Interviewer: The target is a sulfurtransferase TusA family protein from a Pseudomonadota bacterium, with this sequence: MARTERAAQTLDMKGMNCPMPLIWARNMMEIMEPGESIEVLATDPGTIRDFKVYAKSAGHELVNWSETRGLITILLKKGAA

The starting antibody Fv has this sequence: VH: EVQLVQSGAEVKKPGASVKVSCKASGYTYTGYIAHWVRQAPGQGLEWMGRIDLESGATNYAQKFQGRVTMTRDTSISTAYMELSRLRSDDTAVYYCARNGLKYWGQGTLVTVSS VL: QSVLTQPPSVSEAPRQRVTISCSGSSSNLRESPFHWYQQLPGKAPKLLIYYNNYRPAGVSDRFSGSKSGTSASLAISGLQSEDEADYYCAAIDLSDNTAVFGGGTKLTVL

Backbone model:
């Protein structure tokens, strides 16, 4: 656990189709402070690509992601810009 | 930090239109949603609609459909709300809000009187 | 359109705890995040709680939120006279980026 990061908030988007996980995350990110992170849980395979594109265009950091048995877990950190 | 500065108070006659502006400063964004919310004197908050500042796409509360138009000018970081065919019960403070309704403008009082 | 019902007023003594309810009328609200706002007289609303139970930076931990089904609750502990304000819940429908506000609750600290 990084000593300067806030605890991850969890956004449960399992069962939601694209682009809903991204829409929820984008709205939550708009409220969060720079350096805070969210953990996104999803099941739609398109979610990883959507989040990669969003993070790059919005200046956020896609810290990591995994996909195991249909569960996608994404850790997204809000950037300063 | 983000600051939203709205245009000044307006006095209108019934049947006229009003256009309120909301300029963002301290903000290095793209792709955000701007909301408009009004509050009649002594009453609660009433959501009017929102605009996606990136695409220009809008969604209006049913009550205002056909009377409200929301636009933006991204070159000057400004969102607009226009309400037409004003009537006395449109007298209210009109707020813009951004970042998931976190940041609010100072409000614009619109008074509709004959 | 969904309706959020709040009690018109609540009151409680200083240093006590009060809760403010927000009851939703539509099953669609089960999947909507709820926000809470404080509005002091003559001021714009201030975000206290977002996504049901998170506080933005700078908001006291005396404020907490929860959601159950289509209903939400704001709790304020250690009541102080400066907590006297109007409080609004809001529900966000993220499928179409729309929102609805509750009617508001006036808090009096007696």
């Amino acid at each position: 656990m990084a000593r300067t990061e806030r605890a991850a908030q969890t956004l449960d988007m399992k069962g939601m189709n694209c682009p809903m996980p991204l829409i929820w995350a984008r709205n939550m990110m708009e409220i969060m402070e720079p350096g805070e992170s969210i953990e996104v849980l999803a099941t739609d395979p398109g979610t990883i690509r959507d989040f990669k594109v969003y993070a790059k265009s919005a200046g956020h950091e896609l810290v990591n992601w995994s996909e195991t048995r249909g569960l996608i877990t994404i850790l997204l950190k809000k950037g300063a810009a | 930090e983000v600051q939203l500065v709205q245009s000044g108070a307006e006095v209108k006659k019934p049947g006229a239109s009003v256009k309120v502006s909301c300029k963002a400063s301290g903000y290095t964004y793209t792709g955000y949603i701007a909301h408009w919310v009004r509050q009649a004197p002594g009453q609660g908050l009433e959501w009017m609609g929102r605009i996606d500042l990136e695409s220009g796409a809008t969604n209006y509360a049913q009550k205002f459909q056909g009377r409200v138009t929301m636009t933006r000018d991204t070159s000057i970081s400004t969102a607009y709300m226009e309400l037409s065919r004003l009537r006395s019960d449109d007298t209210a403070v009109y707020y813009c809000a951004r970042n998931g309704l976190k940041y609010w403008g100072q409000g614009t009082l619109v008074t509709v009187s004959s | 359109q969904s309706v959020l019902t709040q009690p018109p007023s609540v009151s409680e003594a200083p240093r006590q705890r009060v809760t403010i309810s927000c009851s939703g009328s539509s099953s669609n609200l089960r999947e909507s995040p709820f926000h809470w706002y404080q509005q002091l007289p003559g001021k714009a609303p201030k975000l206290l709680i977002y996504y049901n139970n998170y506080r933005p930076a700078g908001v006291s931990d005396r404020f907490s939120g929860s959601k159950s089904g289509t209903s939400a609750s704001l709790a304020i502990s250690g009541l102080q006279s400066e907590d006297e304000a109007d409080y609004y819940c809001a529900a966000i429908d993220l499928s179409d980026n729309t929102a609805v506000f509750g009617g508001g609750t006036k808090l009096t600290v007696l």

Designer: All structures and outcomes here come from prediction rather than measurement, and real binding may differ.

Interviewer: Numbering each chain sequentially, with H: for heavy, L: for light and no prefix for the target, what happens with H: glycine 31 to aspartate plus H: lysine 102 to valine?

Designer: Computed binding goes down sharply, and the model cannot place the antibody reliably. H:Gly31 only grazes Glu30, but H:Lys102, in CDR-H3, lies against Ile31, hydrogen-bonds to its backbone and forms a salt bridge with Glu33. Valine cannot make that bridge, though either mutation could contribute.

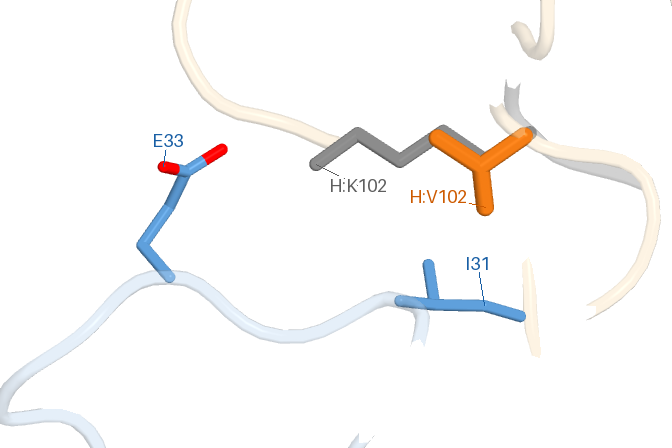
H: lysine 102 to valine, overlaid on the parent's pose near Ile31 and Glu33, with the old side chain gray, the new one orange and target residues blue. Here and below, any dashes link polar atoms that lie close in one sampled model; only those that persist from model to model count as bonds in the text.

Interviewer: What about H: asparagine 99 to serine with L: alanine 57 to phenylalanine?

Designer: The pair is predicted to be harmful, leaving the docking uncertain. H:Asn99 hydrogen-bonds to the Glu30 backbone, which serine may be too short to reach. L:Ala57 just brushes Glu33, and the two effects cannot be separated.

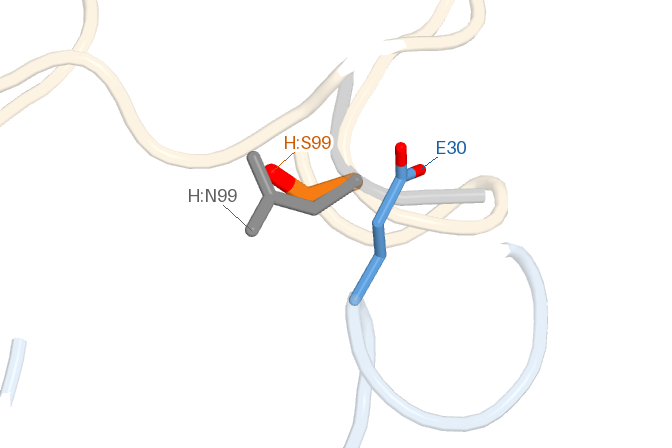
H: asparagine 99 to serine, beside Glu30.

Interviewer: And L: tyrosine 50 to methionine?

Designer: It is far less likely to bind, by the model, and no dependable pose emerges. This framework tyrosine rests against Met28 and Ile31. A flexible chain may cover that hydrophobic patch less well than a flat ring.

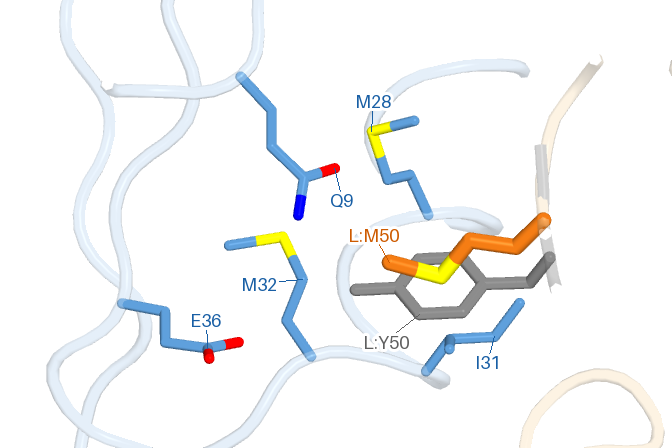
L: tyrosine 50 to methionine, near Met28 and Ile31.

Interviewer: How does H: lysine 102 to phenylalanine fare?

Designer: It is a large predicted loss, again without reliable placement. Phenylalanine offers hydrophobic surface for Ile31 but no charge for Glu33, which suggests the lysine's polar tip matters.

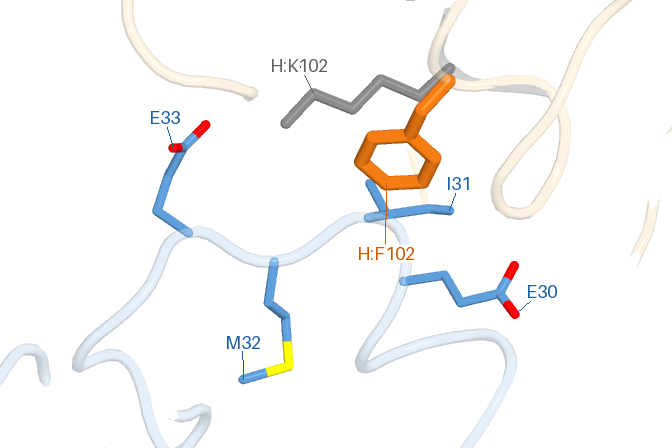
H: lysine 102 to phenylalanine, overlaid on the parent's pose near Ile31 and Glu33.

Interviewer: What does L: tyrosine 50 to isoleucine do?

Designer: Computed binding goes down, and the pose is unclear. As with methionine, hydrophobicity alone seems insufficient to replace the ring against Met28 and Ile31.

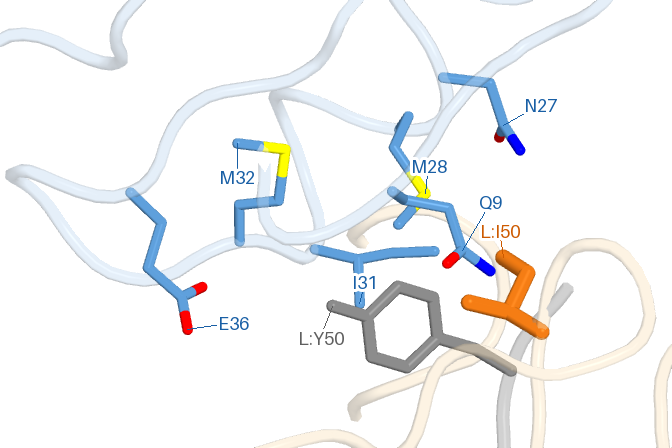
L: tyrosine 50 to isoleucine, near Met28 and Ile31.

Interviewer: Take H: lysine 102 to asparagine with L: histidine 35 to tryptophan.

Designer: This variant is expected to be a much weaker binder, with no settled position. Asparagine is polar but short and uncharged, so it cannot preserve the Glu33 salt bridge. L:His35 has only marginal contact with Ile31, and tryptophan's bulk could add to the problem.

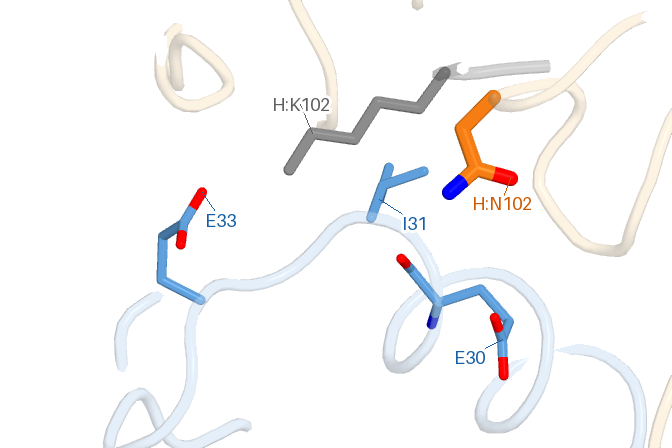
H: lysine 102 to asparagine, near Glu30, Ile31 and Glu33.

Interviewer: What about H: glycine 100 to glutamine?

Designer: That is a predicted gain, and it becomes the parent sequence. Glycine offers just a backbone hydrogen bond to Glu30. Glutamine lies along Asn27, Glu30 and Ile31, probably filling vacant space with a side chain suited to this partly polar helix surface.

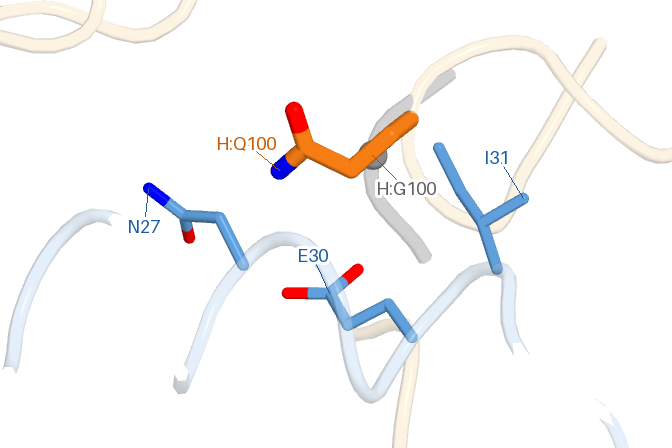
H: glycine 100 to glutamine, beside Asn27, Glu30 and Ile31.

Interviewer: And H: tyrosine 103 to glycine?

Designer: It is predicted to be very harmful, and the docking becomes unreliable. The tyrosine hardly meets Glu33, so direct contacts don't explain this. It may support CDR-H3, which glycine would loosen.

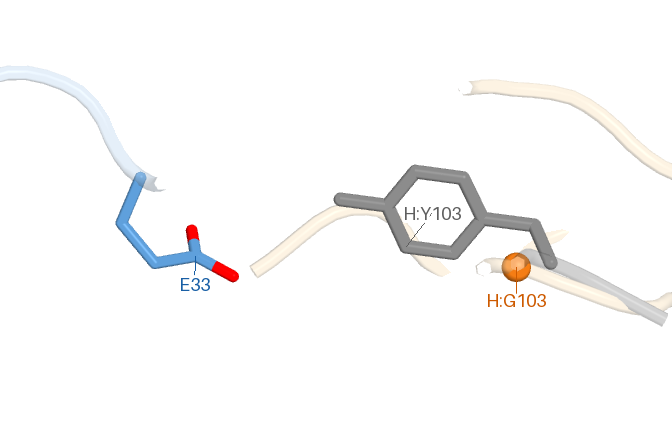
H: tyrosine 103 to glycine, near Glu33.

Interviewer: What comes of H: tyrosine 32 to proline plus L: serine 95 to isoleucine?

Designer: The pair is predicted to be helpful, and both join the parent sequence. Proline, like the tyrosine, only skims Glu30, though it might stiffen CDR-H1. In CDR-L3, where serine makes no lasting contact, isoleucine lightly touches the hydrophobic Met20 and Ile23. Neither can be credited alone.

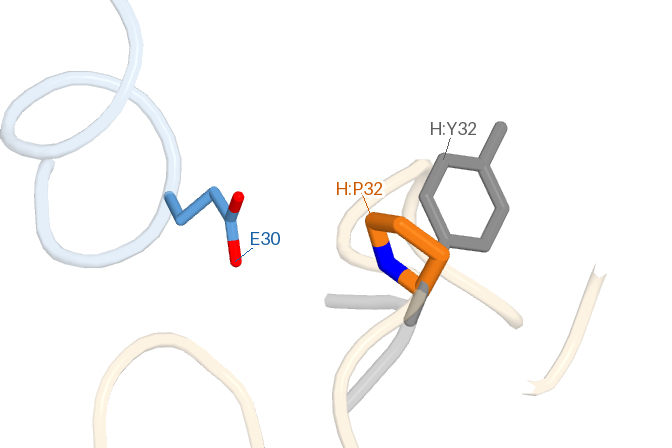
H: tyrosine 32 to proline, near Glu30.

Interviewer: How about H: glutamine 100 to tyrosine with L: tyrosine 50 to leucine?

Designer: Computed binding goes down. In the current parent sequence, H:Gln100 hydrogen-bonds to Asn27 and Glu30. Tyrosine keeps the Asn27 bond but loses the Glu30 bond and the Ile31 contact. Leucine still meets Met28 and Ile31, while nearby L:Tyr54 shifts from Thr10 toward Met32 and Glu36. Either mutation could be responsible.

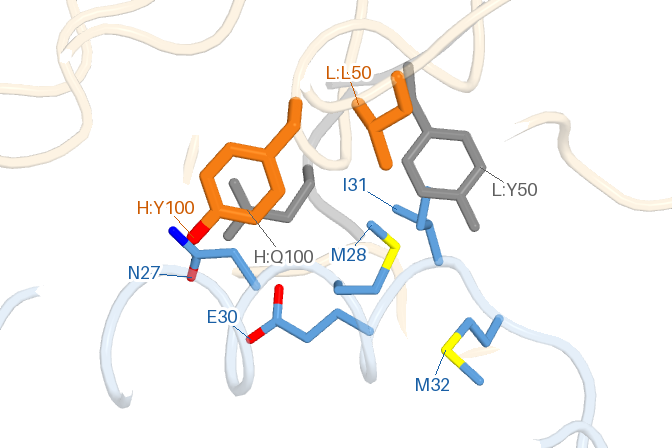
H: glutamine 100 to tyrosine and L: tyrosine 50 to leucine, near Asn27, Met28, Glu30 and Ile31.

Interviewer: And L: leucine 94 to aspartate?

Designer: It is predicted to be harmless but brings no clear gain, so the parent sequence stays. Leucine nestles against Ile23, Trp24 and Asn27, whereas aspartate hydrogen-bonds to Trp24 and Asn27. L:Tyr51 also gains a bond to Asn27 while leaving Ile31. The polar gains apparently balance the lost hydrophobic contact.

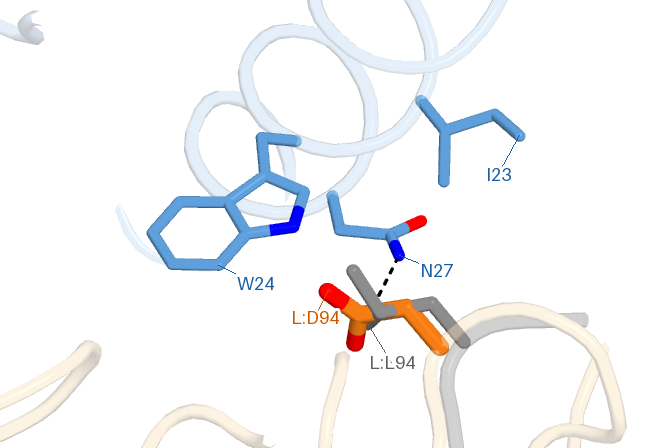
L: leucine 94 to aspartate, beside Ile23, Trp24 and Asn27.

Interviewer: What about H: glycine 31 to arginine with L: tyrosine 54 to phenylalanine?

Designer: Computed binding is about unchanged, and neither is kept. Arginine makes fuller contact with Glu30. In CDR-L2, phenylalanine gives up tyrosine's hydrogen bond to the Thr10 backbone, stays against Gln9, Thr10 and Met28, and adds Leu11.

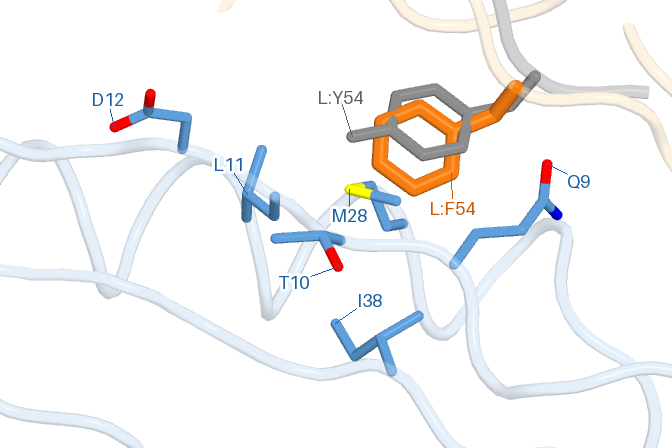
L: tyrosine 54 to phenylalanine, near Gln9, Thr10, Leu11 and Met28.

Interviewer: What does L: tyrosine 51 to asparagine do?

Designer: That variant is expected to be a weaker binder. The CDR-L2 ring spans Trp24, Asn27, Met28 and Ile31, while asparagine reaches only Met28. Neighboring L:Tyr50 loses Met28 too, so a broad side chain seems to hold this patch together.

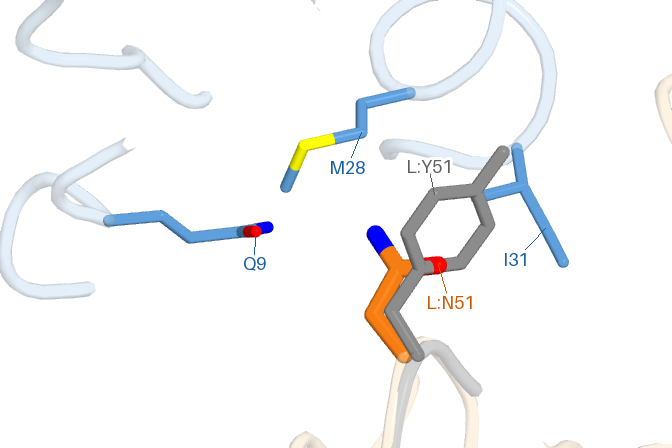
L: tyrosine 51 to asparagine, with the parent overlaid on the new pose near Gln9, Met28 and Ile31.

Interviewer: And H: asparagine 99 to lysine?

Designer: The predicted loss is large. Lysine still touches Glu30 but drops the hydrogen bond to its backbone, and brings positive charge close to the target's Lys78. The missing bond and the repulsion probably both hurt.

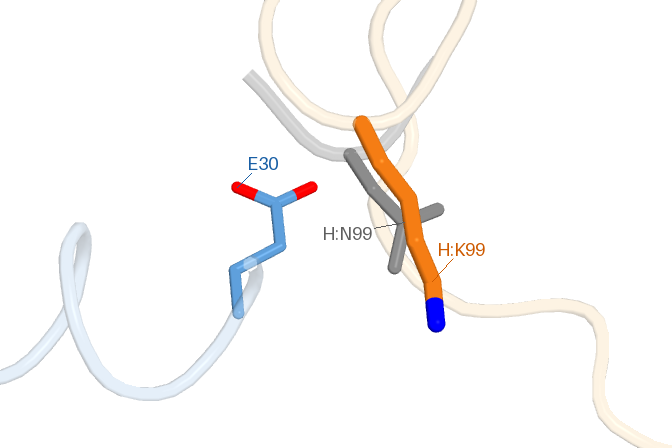
H: asparagine 99 to lysine, beside Glu30.

Interviewer: How does H: glycine 31 to asparagine fare?

Designer: It is much less likely to bind, by the model. Asparagine gains a hydrogen bond to Glu30, but H:Asn99 and H:Gln100 no longer fit closely against that residue. It may disturb CDR-H3's fit. Size alone is an unlikely explanation, since the arginine-containing variant is tolerated.

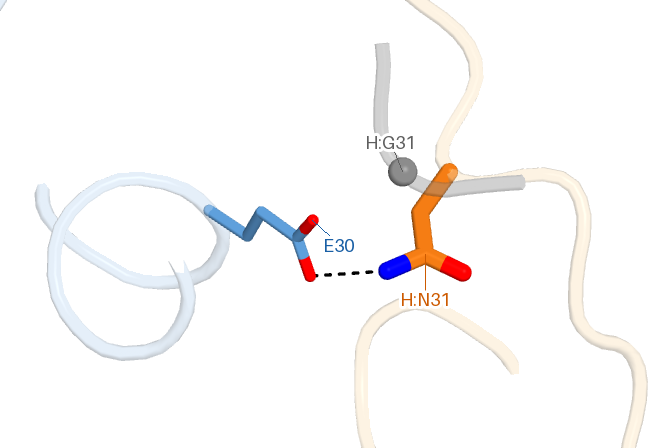
H: glycine 31 to asparagine, beside Glu30.

Interviewer: What about L: asparagine 97 to tyrosine?

Designer: Computed binding goes down. This CDR-L3 asparagine has no consistent contact, while tyrosine reaches Asn27 and hydrogen-bonds to it. However, H:Asn99 loosens against Glu30 and L:Leu47 leaves Ile31, so the new contact may come at the expense of the existing fit.

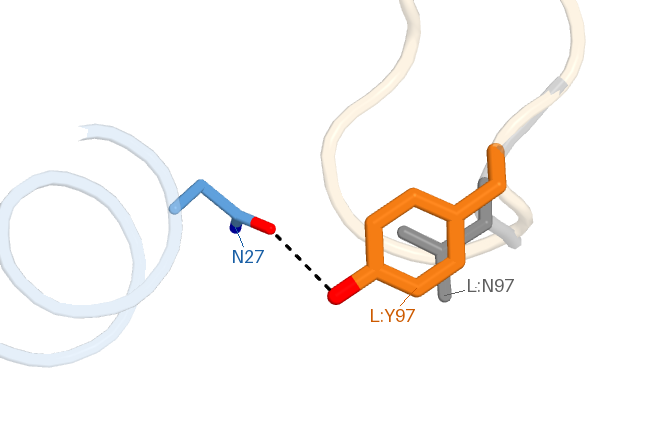
L: asparagine 97 to tyrosine, beside Asn27.

Interviewer: And L: tyrosine 54 to phenylalanine with L: leucine 94 to aspartate?

Designer: Together they are a predicted gain, and both are kept. Phenylalanine trades the Thr10 hydrogen bond for added hydrophobic contact with Leu11 and Ile38. Aspartate stays against Ile23 and hydrogen-bonds to Trp24. L:Tyr51 gains a bond to Asn27 as it leaves Ile31, and the L:Arg55 backbone bonds to Gln9. Each mutation appears earlier in a neutral variant, so the benefit may depend on combining them.

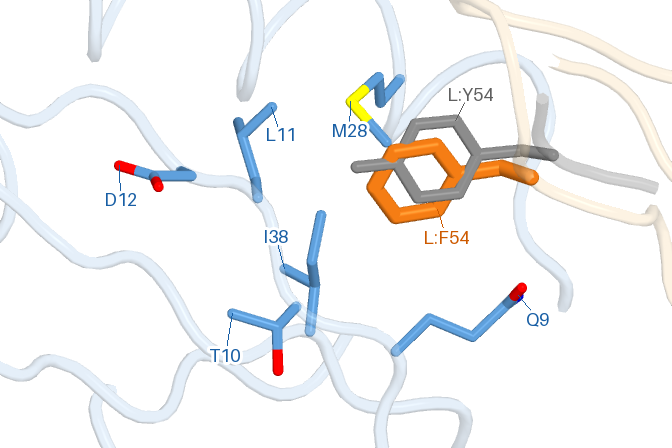
L: tyrosine 54 to phenylalanine, near Gln9, Thr10, Leu11, Met28 and Ile38.

Interviewer: Which design is best overall?

Designer: That last variant, which is expected to be a much stronger binder than the start and has a confidently modelled interface. It carries H:Pro32, H:Gln100, L:Phe54, L:Asp94 and L:Ile95.

Its sequence is: VH: EVQLVQSGAEVKKPGASVKVSCKASGYTYTGPIAHWVRQAPGQGLEWMGRIDLESGATNYAQKFQGRVTMTRDTSISTAYMELSRLRSDDTAVYYCARNQLKYWGQGTLVTVSS VL: QSVLTQPPSVSEAPRQRVTISCSGSSSNLRESPFHWYQQLPGKAPKLLIYYNNFRPAGVSDRFSGSKSGTSASLAISGLQSEDEADYYCAAIDDIDNTAVFGGGTKLTVL

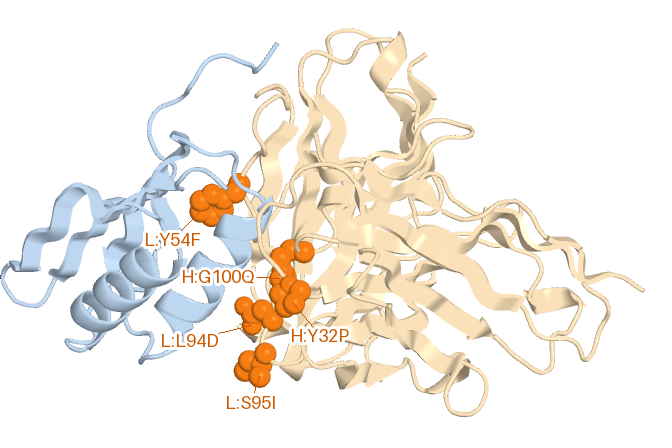
The final complex, with the target pale blue, the binder pale orange and side chains that differ from the start as orange spheres.

Interviewer: So what does this target want from a binder?

Designer: The predictions favor aromatic rings at L:50 and L:51, over the helix face bearing Trp24, Met28 and Ile31. In CDR-H3, they favor asparagine at H:99 for the Glu30 backbone, glutamine at H:100 for Asn27 and Glu30, and lysine at H:102 for Ile31 and Glu33. They also favor pairing phenylalanine at L:54, against Leu11 and Ile38, with aspartate at L:94, beside Trp24. Proline at H:32 and isoleucine at L:95 are likewise supported only as a pair.

They argue against removing the charge at H:102, placing lysine at H:99 near Lys78, or stripping the rings from L:50, L:51 or H:103. They also disfavor asparagine at H:31 and tyrosine at L:97, where a new hydrogen bond comes with a poorer fit elsewhere.